Engineer: The target is a fungal Cu-Zn superoxide dismutase: MVKAVTVLRGDAKVSGTVIFEQASEGAPTTITYDITGNDANAKRGFHIHTFGDNTNGCTSAGPHFNPFGKTHGAPSDEARHVGDLGNIETDAQGNAKGTITDSLVQLIGPNSVIGRTVVVHAGTDDLGKGDNEESLKTGNAGPRPACGVIGISS

The starting nanobody, numbered sequentially along its chain, is: QVQLVESGGSLVQPGGSLRLSCAASGRTFRIGAMGWFRQAPGKEREFVAAINRWYDSTNYADSAKGRFTLSRDNTKNTVYLQMNSLKPDDTAVYYCAALEDGDGIRSEENYDYWGQGTQVTVSS

Folding the sequences together gives this model.
């Protein structure tokens, strides 16, 4: 069992925590999020980005984590970035709380996401189905109001 | 702050070529993407092309594909738009824009910094 955690912060009012749990190498990772301060009744891109680097806010985290050289997609797509976790959905109060189980995100092994960055975007991820080339790279999810580096947890 | 200065706008004949440049100055480490938009008389400003420093690849509007090439010189913090096979429909003010990296490079509303514009006129 490996556990990791991130605290999402930024220059916007969006904040929260994301907890990762993986039983053993190759097992699915359970991702539990509790995020506040978003717009009400919205969908927001939710991705793991390559670098655990906050030296220029969330910008320095770089592109989606994509060790296998795929295009951007939905979590259920065969072609997707490892970091492609789709959208979180906010309630009437602007809160998003939920759990994702994902087989590509790993805490153990050479493509571990520990030390990388979770980003919650200001826009909706089009899941690779948009009408422009950017859709296959970023999902047109927009700016990065909050992010956090993923650290080992007890 | 980031400041953007365009140059290279001119009058050219149909079928001609023109190279626009945009030099960035100030806190250029904040720039994650740079690109070009254009606004023809009486029309809304539209996306032309942009380059994201993370992917080192360009995005082009359909009207620009195959005719325009966007490139950059990181040592000078400058992007260039090479425009070939120019048509009268390419007549517009061309604006350089820069985005602190947020991944929405085709939407003008996401861009943080704008140049003053340079006029391109394609006419016989």
């Amino acid at each position: 069992m490996v556990k990791a955690v991130t605290v999402l912060r930024g220059d916007a009012k969006v904040s929260g925590t994301v907890i990762f749990e993986q039983a053993s190498e190759g097992a699915p990772t359970t991702i539990t999020y509790d995020i506040t301060g978003n717009d009400a009744n919205a969908k927001r891109g939710f991705h793991i980005h390559t670098f655990g680097d906050n030296t220029n806010g969330c910008t320095s985290a770089g592109p989606h984590f994509n060790p296998f050289g795929k295009t951007h997609g939905a979590p259920s797509d065969e072609a997707r970035h490892v970091g492609d976790l789709g959208n979180i959905e906010t309630d009437a109060q602007g809160n998003a709380k939920g759990t994702i189980t994902d087989s590509l995100v790993q805490l153990i092994g050479p493509n571990s996401v520990i030390g990388r960055t979770v980003v919650v975007h200001a826009g909706t991820d089009d899941l690779g189905k948009g009408d422009n080339e950017e859709s296959l790279k970023t999902g047109n999810a927009g700016p990065r109001p909050a992010c956090g580096v993923i650290g080992i947890s007890s | 702050q980031v400041q953007l200065v365009e140059s290279g706008g001119s009058l050219v004949q149909p079928g001609g070529s023109l190279r626009l440049s945009c030099a960035a100055s100030g806190r250029t480490f904040r720039i994650g993407a740079m690109g070009w938009f254009r606004q023809a008389p009486g029309k809304e400003r539209e996306f032309v092309a942009a380059i994201n420093r993370w992917y080192d690849s360009t995005n082009y509007a359909d009207s620009a594909k195959g005719r325009f090439t966007l490139s950059r010189d990181n040592t000078k913090n400058t992007v260039y738009l090479q425009m070939n096979s120019l048509k009268p429909d390419d007549t517009a003010v061309y604006y350089c824009a820069a985005l602190e990296d947020g991944d929405g490079i085709r939407s003008e509303e996401n861009y943080d910094y704008w140049g003053q514009g340079t006029q391109v006129t394609v006419s016989s």

Analyst: All structures and binding effects here are computational predictions rather than experimental measurements.

Engineer: What does Phe29Ser+Leu99Gly do to the nanobody's CDR1 and CDR3 loops?

Analyst: The starting design has no reliable placement on the target, so neither old residue has known contacts. Predicted affinity is about unchanged, and shedding these hydrophobic side chains leaves the placement uncertain. The start remains the running best.

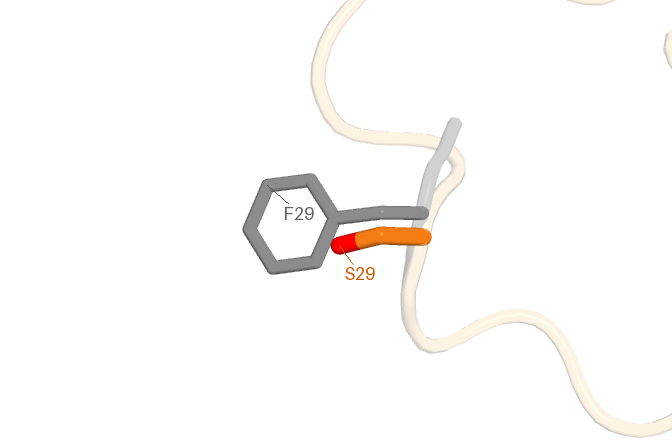
Phe29Ser, with no target residue near enough to draw; close-ups show old side chains in gray, new ones in orange and target residues in blue. Throughout, dashed lines are the polar contacts of just the one model drawn; the discussion ignores those that don't recur across predictions.

Engineer: What about Arg30Leu+Glu100Gln, in the same loops?

Analyst: Neither old residue has an established partner. The prediction is roughly level. Removing these opposite charges yields no clear binding arrangement and is not carried forward.

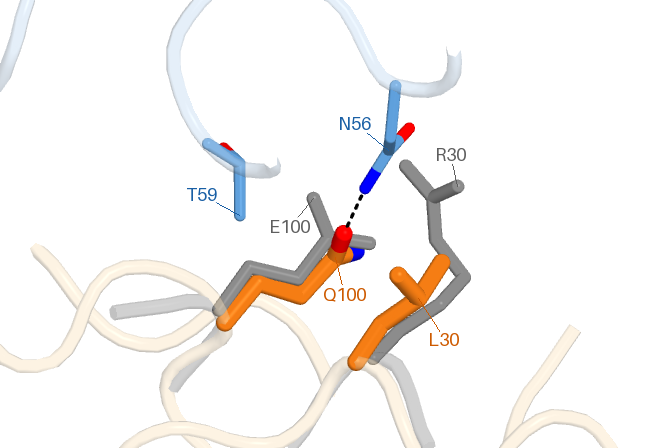
Arg30Leu+Glu100Gln, overlaid near target Asn56 and Thr59.

Engineer: And Gly102Ser, in CDR3?

Analyst: The glycine's contacts are unknown, and predicted affinity hardly moves. A small polar side chain seems tolerated, but docking stays unresolved and glycine is kept.

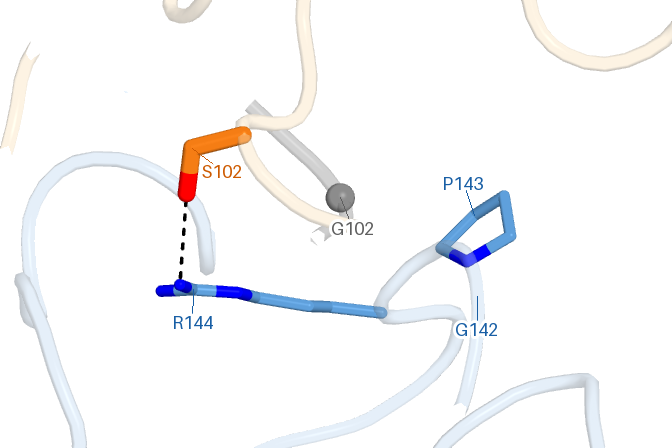
Gly102Ser with target Gly142, Pro143 and Arg144.

Engineer: How does Asn59Phe+Asp103Asn fare, spanning CDR2 and CDR3?

Analyst: Neither original has defined contacts. The pair comes out behind in the prediction, still without a dependable placement. Either the added ring or the lost negative charge could be responsible.

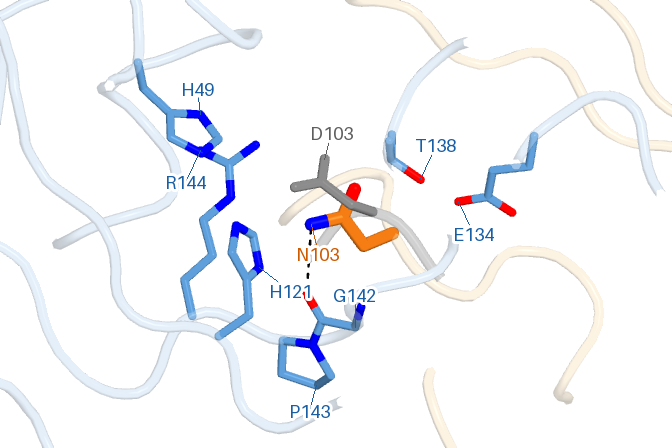
Asp103Asn with target residues including His121, Thr138 and Arg144.

Engineer: Suppose Arg30Leu is paired with Gly102Gln?

Analyst: With no partners known for the arginine or glycine, this step is predicted to destabilize the complex. No contacts explain it, though Leu30 appeared earlier in a neutral pair, which casts some suspicion on Gln102.

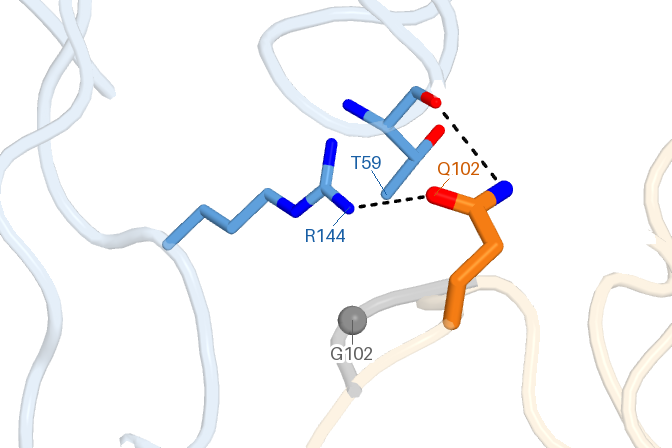
Gly102Gln, overlaid near target Thr59 and Arg144.

Engineer: What happens with Asp101Tyr+Gly102His?

Analyst: These CDR3 neighbours have no assignable contacts, and predicted affinity decreases. The variant's position is also uncertain, so I cannot separate the cost of added rings from that of losing the aspartate.

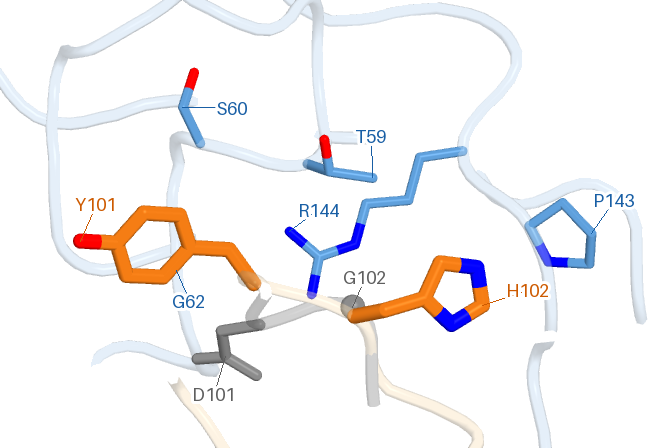
Asp101Tyr+Gly102His, overlaid near target Thr59, Pro143 and Arg144.

Engineer: And Gly102Leu alone?

Analyst: Measured against the same unplaced glycine, leucine comes out behind in the prediction. There are no trustworthy contacts to inspect, but serine is tolerated while every larger residue tried here accompanies a decline. The loop may have little room at this position.

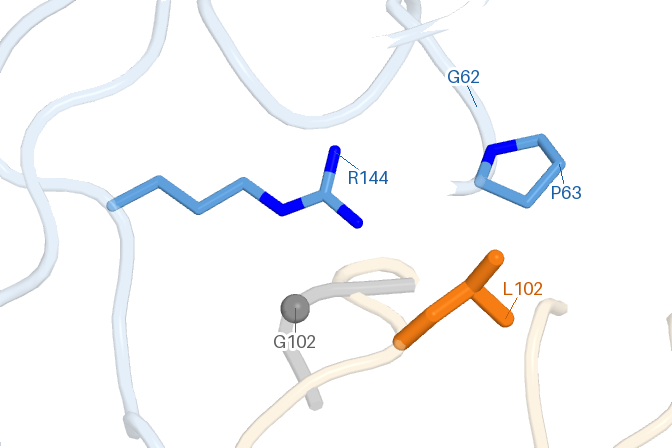
Gly102Leu, overlaid near target Gly62, Pro63 and Arg144.

Engineer: What does Trp54Tyr do in CDR2?

Analyst: The tryptophan has no identifiable partner so far. Exchanging one aromatic for another makes little predicted difference and leaves docking unsettled, so Trp54 stays.

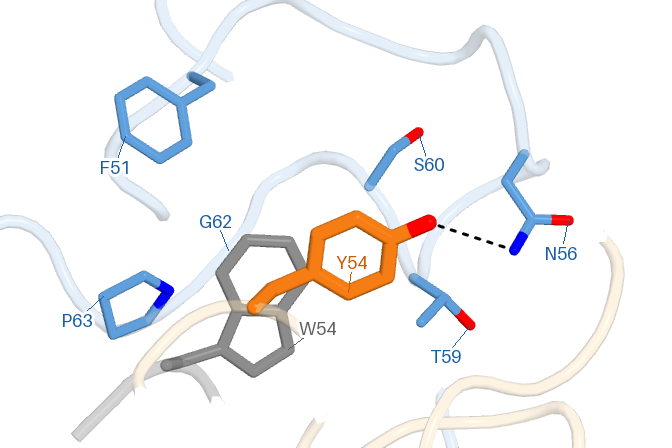
Trp54Tyr with target residues including Phe51, Gly62 and Pro63.

Engineer: How about Tyr55Trp+Asp103His+Gly104Gln, across CDR2 and CDR3?

Analyst: None of the originals has reliable contacts. The combination is predicted to destabilize the complex, for reasons the uncertain structure cannot reveal. All three side chains grow, and the charge at 103 disappears. The start is still the running best.

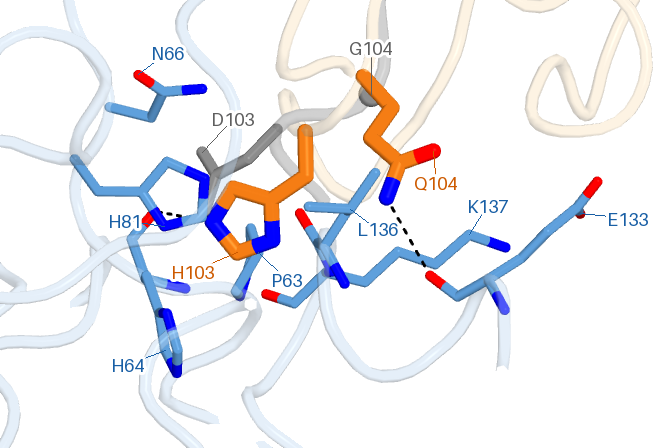
Asp103His+Gly104Gln, overlaid near target residues including Pro63, His64 and Lys137.

Engineer: What about Arg30Ile+Leu99Phe, in CDR1 and CDR3?

Analyst: Again, the old residues have no known partners. Predicted affinity increases, and this becomes the running best. The nanobody now has a credible placement, with Ile30 against the target's Asn56, while Phe99 makes no consistent target contact. A compact, branched side chain may fit better than flexible arginine, or phenylalanine may support CDR3's shape. Neither replacement can take the credit alone.

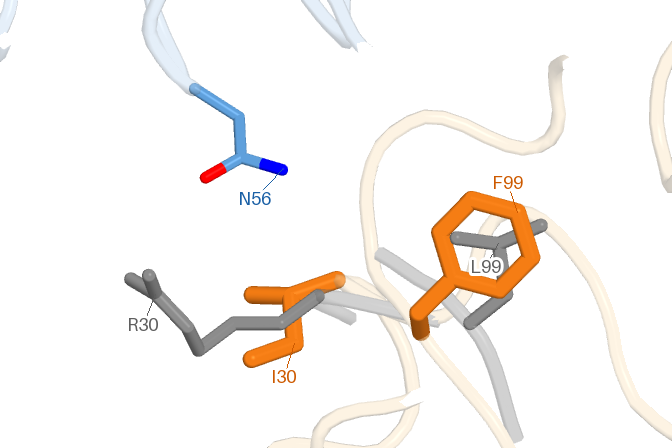
Arg30Ile+Leu99Phe with target Asn56.

Engineer: From that design, what does Tyr55Ser+Gly104Ser do?

Analyst: Tyr55 lies against the target's Pro63, Lys137 and Thr138 and hydrogen-bonds to the Lys137 backbone. Gly104 just grazes target Glu134, Thr138 and Gly142. Predicted affinity decreases sharply, and the placement becomes unreliable. Serine probably cannot match tyrosine's broad surface or reach, although a side chain at 104 might also crowd the loop.

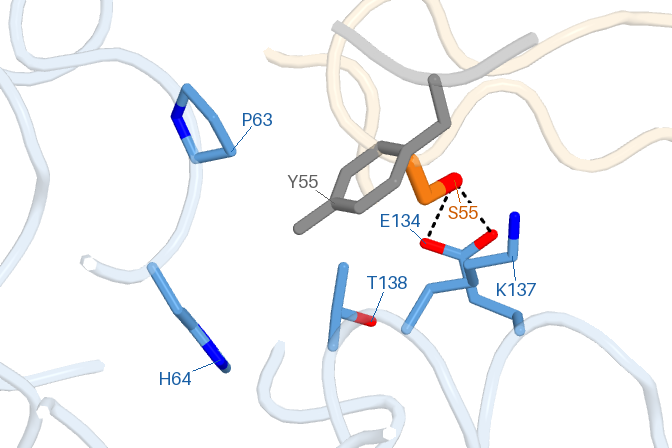
Tyr55Ser with target residues including Pro63, Lys137 and Thr138.

Engineer: And Trp54His+Asp101Leu+Asn110Ser?

Analyst: Trp54 covers the target's Phe51, Gly62 and Pro63. Asp101 hydrogen-bonds to target Thr59 and the Arg144 backbone, and rests against Pro143 and Arg144. CDR3's Asn110 also meets Pro143. This step comes out far behind in the prediction, with no dependable docking left. Histidine offers less hydrophobic surface, leucine's side chain cannot hydrogen-bond, and serine is shorter than asparagine. Any of these could contribute.

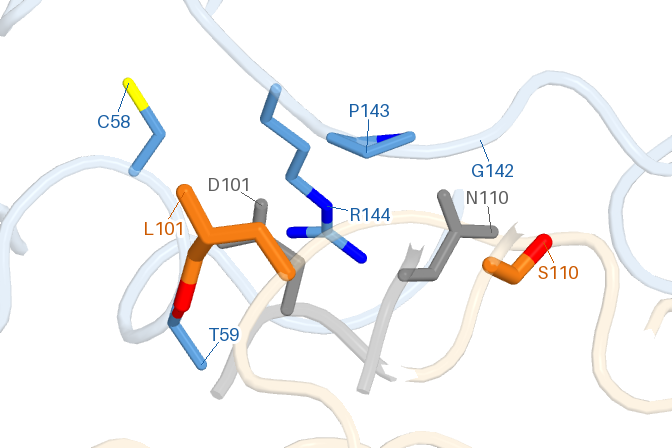
Asp101Leu+Asn110Ser with target residues including Thr59, Pro143 and Arg144.

Engineer: What does Asn59Tyr change?

Analyst: The nanobody's Asn59 hydrogen-bonds to the backbone of target Glu134. Predicted affinity stays about level, so the running best stands. Tyr59 lies along target Glu133 and Glu134, and nanobody Trp54 and Glu100 gain packing against target Thr59. However, the original hydrogen bond goes, as do those from nanobody Tyr55 and Ser57 to Lys137 and from the Glu100 backbone to Thr59. The gains and losses appear to cancel.

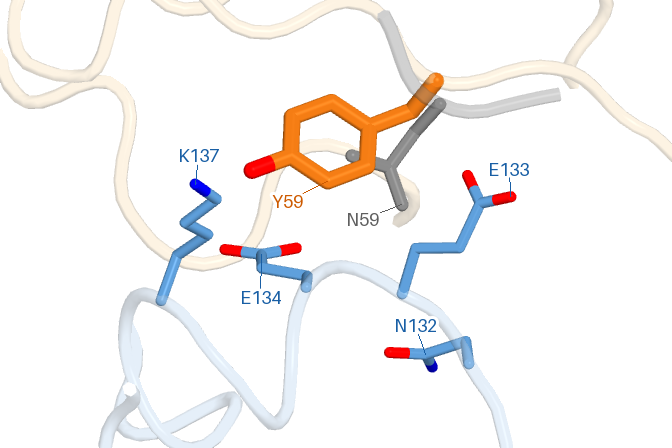
Asn59Tyr with target Asn132, Glu133, Glu134 and Lys137.

Engineer: How does Asn52Leu fare in CDR2?

Analyst: Asn52 only brushes the target's Glu134. The replacement is predicted to stabilize the complex greatly and becomes the running best. Leu52 fits against Glu134, although the hydrogen bonds from nanobody Tyr55 to the target's Lys137 backbone and from the Glu100 backbone to target Thr59 disappear. Even glutamate has a nonpolar stem, and leucine probably covers it better than a polar amide with no target hydrogen bond.

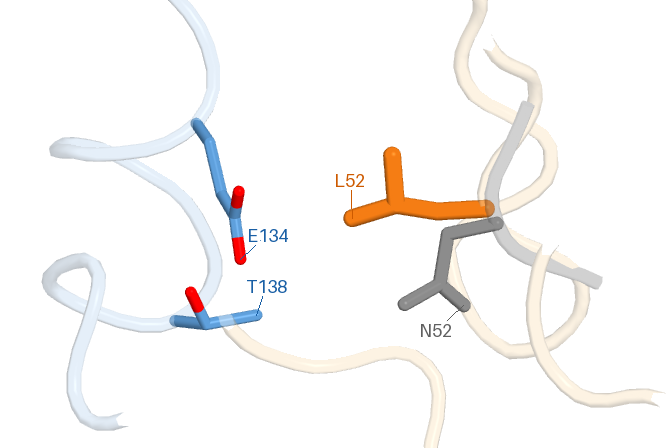
Asn52Leu with target Glu134 and Thr138.

Engineer: With Leu52 in place, what about Asn59His+Glu100Asn+Ser107Thr?

Analyst: Asn59 still bonds to the target's Glu134 backbone, Glu100 lightly touches target Asn56 and Thr59, and CDR3's Ser107 has no persistent partner. The combination comes out ahead in the prediction and is carried forward. His59 nestles against target Glu133, Glu134 and Lys137, and nanobody Ser57 gains packing on Lys137. Asn100 merely grazes Thr59, and Thr107 has no regular target contact. A compact polar ring may suit this charged patch, but histidine's share is not isolated, and tyrosine here was neutral.

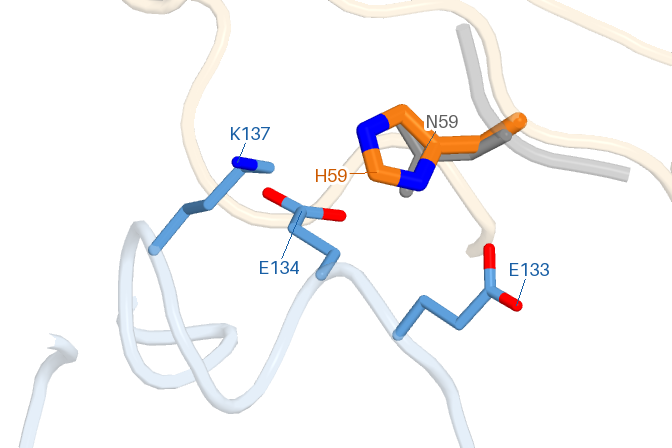
Asn59His with target Glu133, Glu134 and Lys137.

Engineer: And His59Asn+Asn100Val+Ile105Phe?

Analyst: His59 and Asn100 have the contacts just described, while CDR3's Ile105 leans on target Glu134 and hydrogen-bonds to it through its own backbone. Predicted affinity decreases steeply, and the nanobody loses its defined placement. Asn59 was compatible with good docking earlier, so the reversal alone seems an unlikely explanation. Phenylalanine may crowd Glu134, or valine may distort the loop. The running best stands.

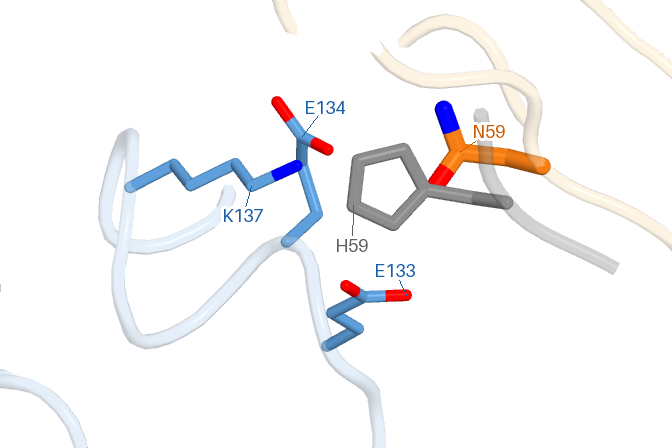
His59Asn with target Glu133, Glu134 and Lys137.

Engineer: Which design is best overall?

Analyst: The one carrying Arg30Ile+Asn52Leu+Asn59His+Leu99Phe+Glu100Asn+Ser107Thr, which comes out far ahead of the start in the prediction, with a confidently modelled interface: QVQLVESGGSLVQPGGSLRLSCAASGRTFIIGAMGWFRQAPGKEREFVAAILRWYDSTHYADSAKGRFTLSRDNTKNTVYLQMNSLKPDDTAVYYCAAFNDGDGIRTEENYDYWGQGTQVTVSS

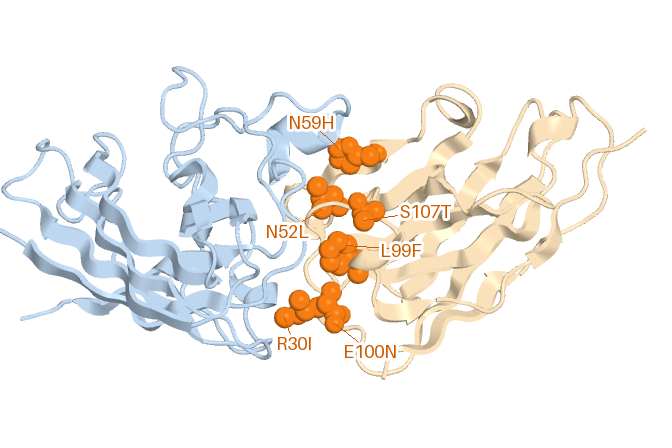
The whole final complex, with the target pale blue, the nanobody pale orange and side chains that differ from the start as orange spheres.

Engineer: What does this target want from a binder?

Analyst: The predictions favor large aromatics at nanobody positions 54 and 55. Trp54 covers target Phe51, Ser60, Gly62 and Pro63 and bonds to the Thr59 backbone. Tyr55 spans Pro63, Lys137 and Thr138 and, in this design, bonds to the His64 and Lys137 backbones.

They also favor hydrophobic side chains nearby. Ile30 meets target Asn56 and Thr59, Phe99 now reaches Pro143, and Leu52, the clearest individual gain, now sits against Lys137. His59 supplies a polar ring along the helical Glu133, Glu134 and Lys137.

In CDR3, the predictions favor keeping both aspartates. Asp101 hydrogen-bonds to target Thr59 and the Arg144 backbone, while Asp103 forms a salt bridge with Arg144 and a backbone hydrogen bond with Gly142. The backbones of Gly104 and Ile105 engage target Glu134.

They argue against bulk at 102. With less certainty, because those replacements come in groups, they also discourage shrinking the aromatics to histidine or serine, removing either aspartate, or enlarging positions 104 and 105.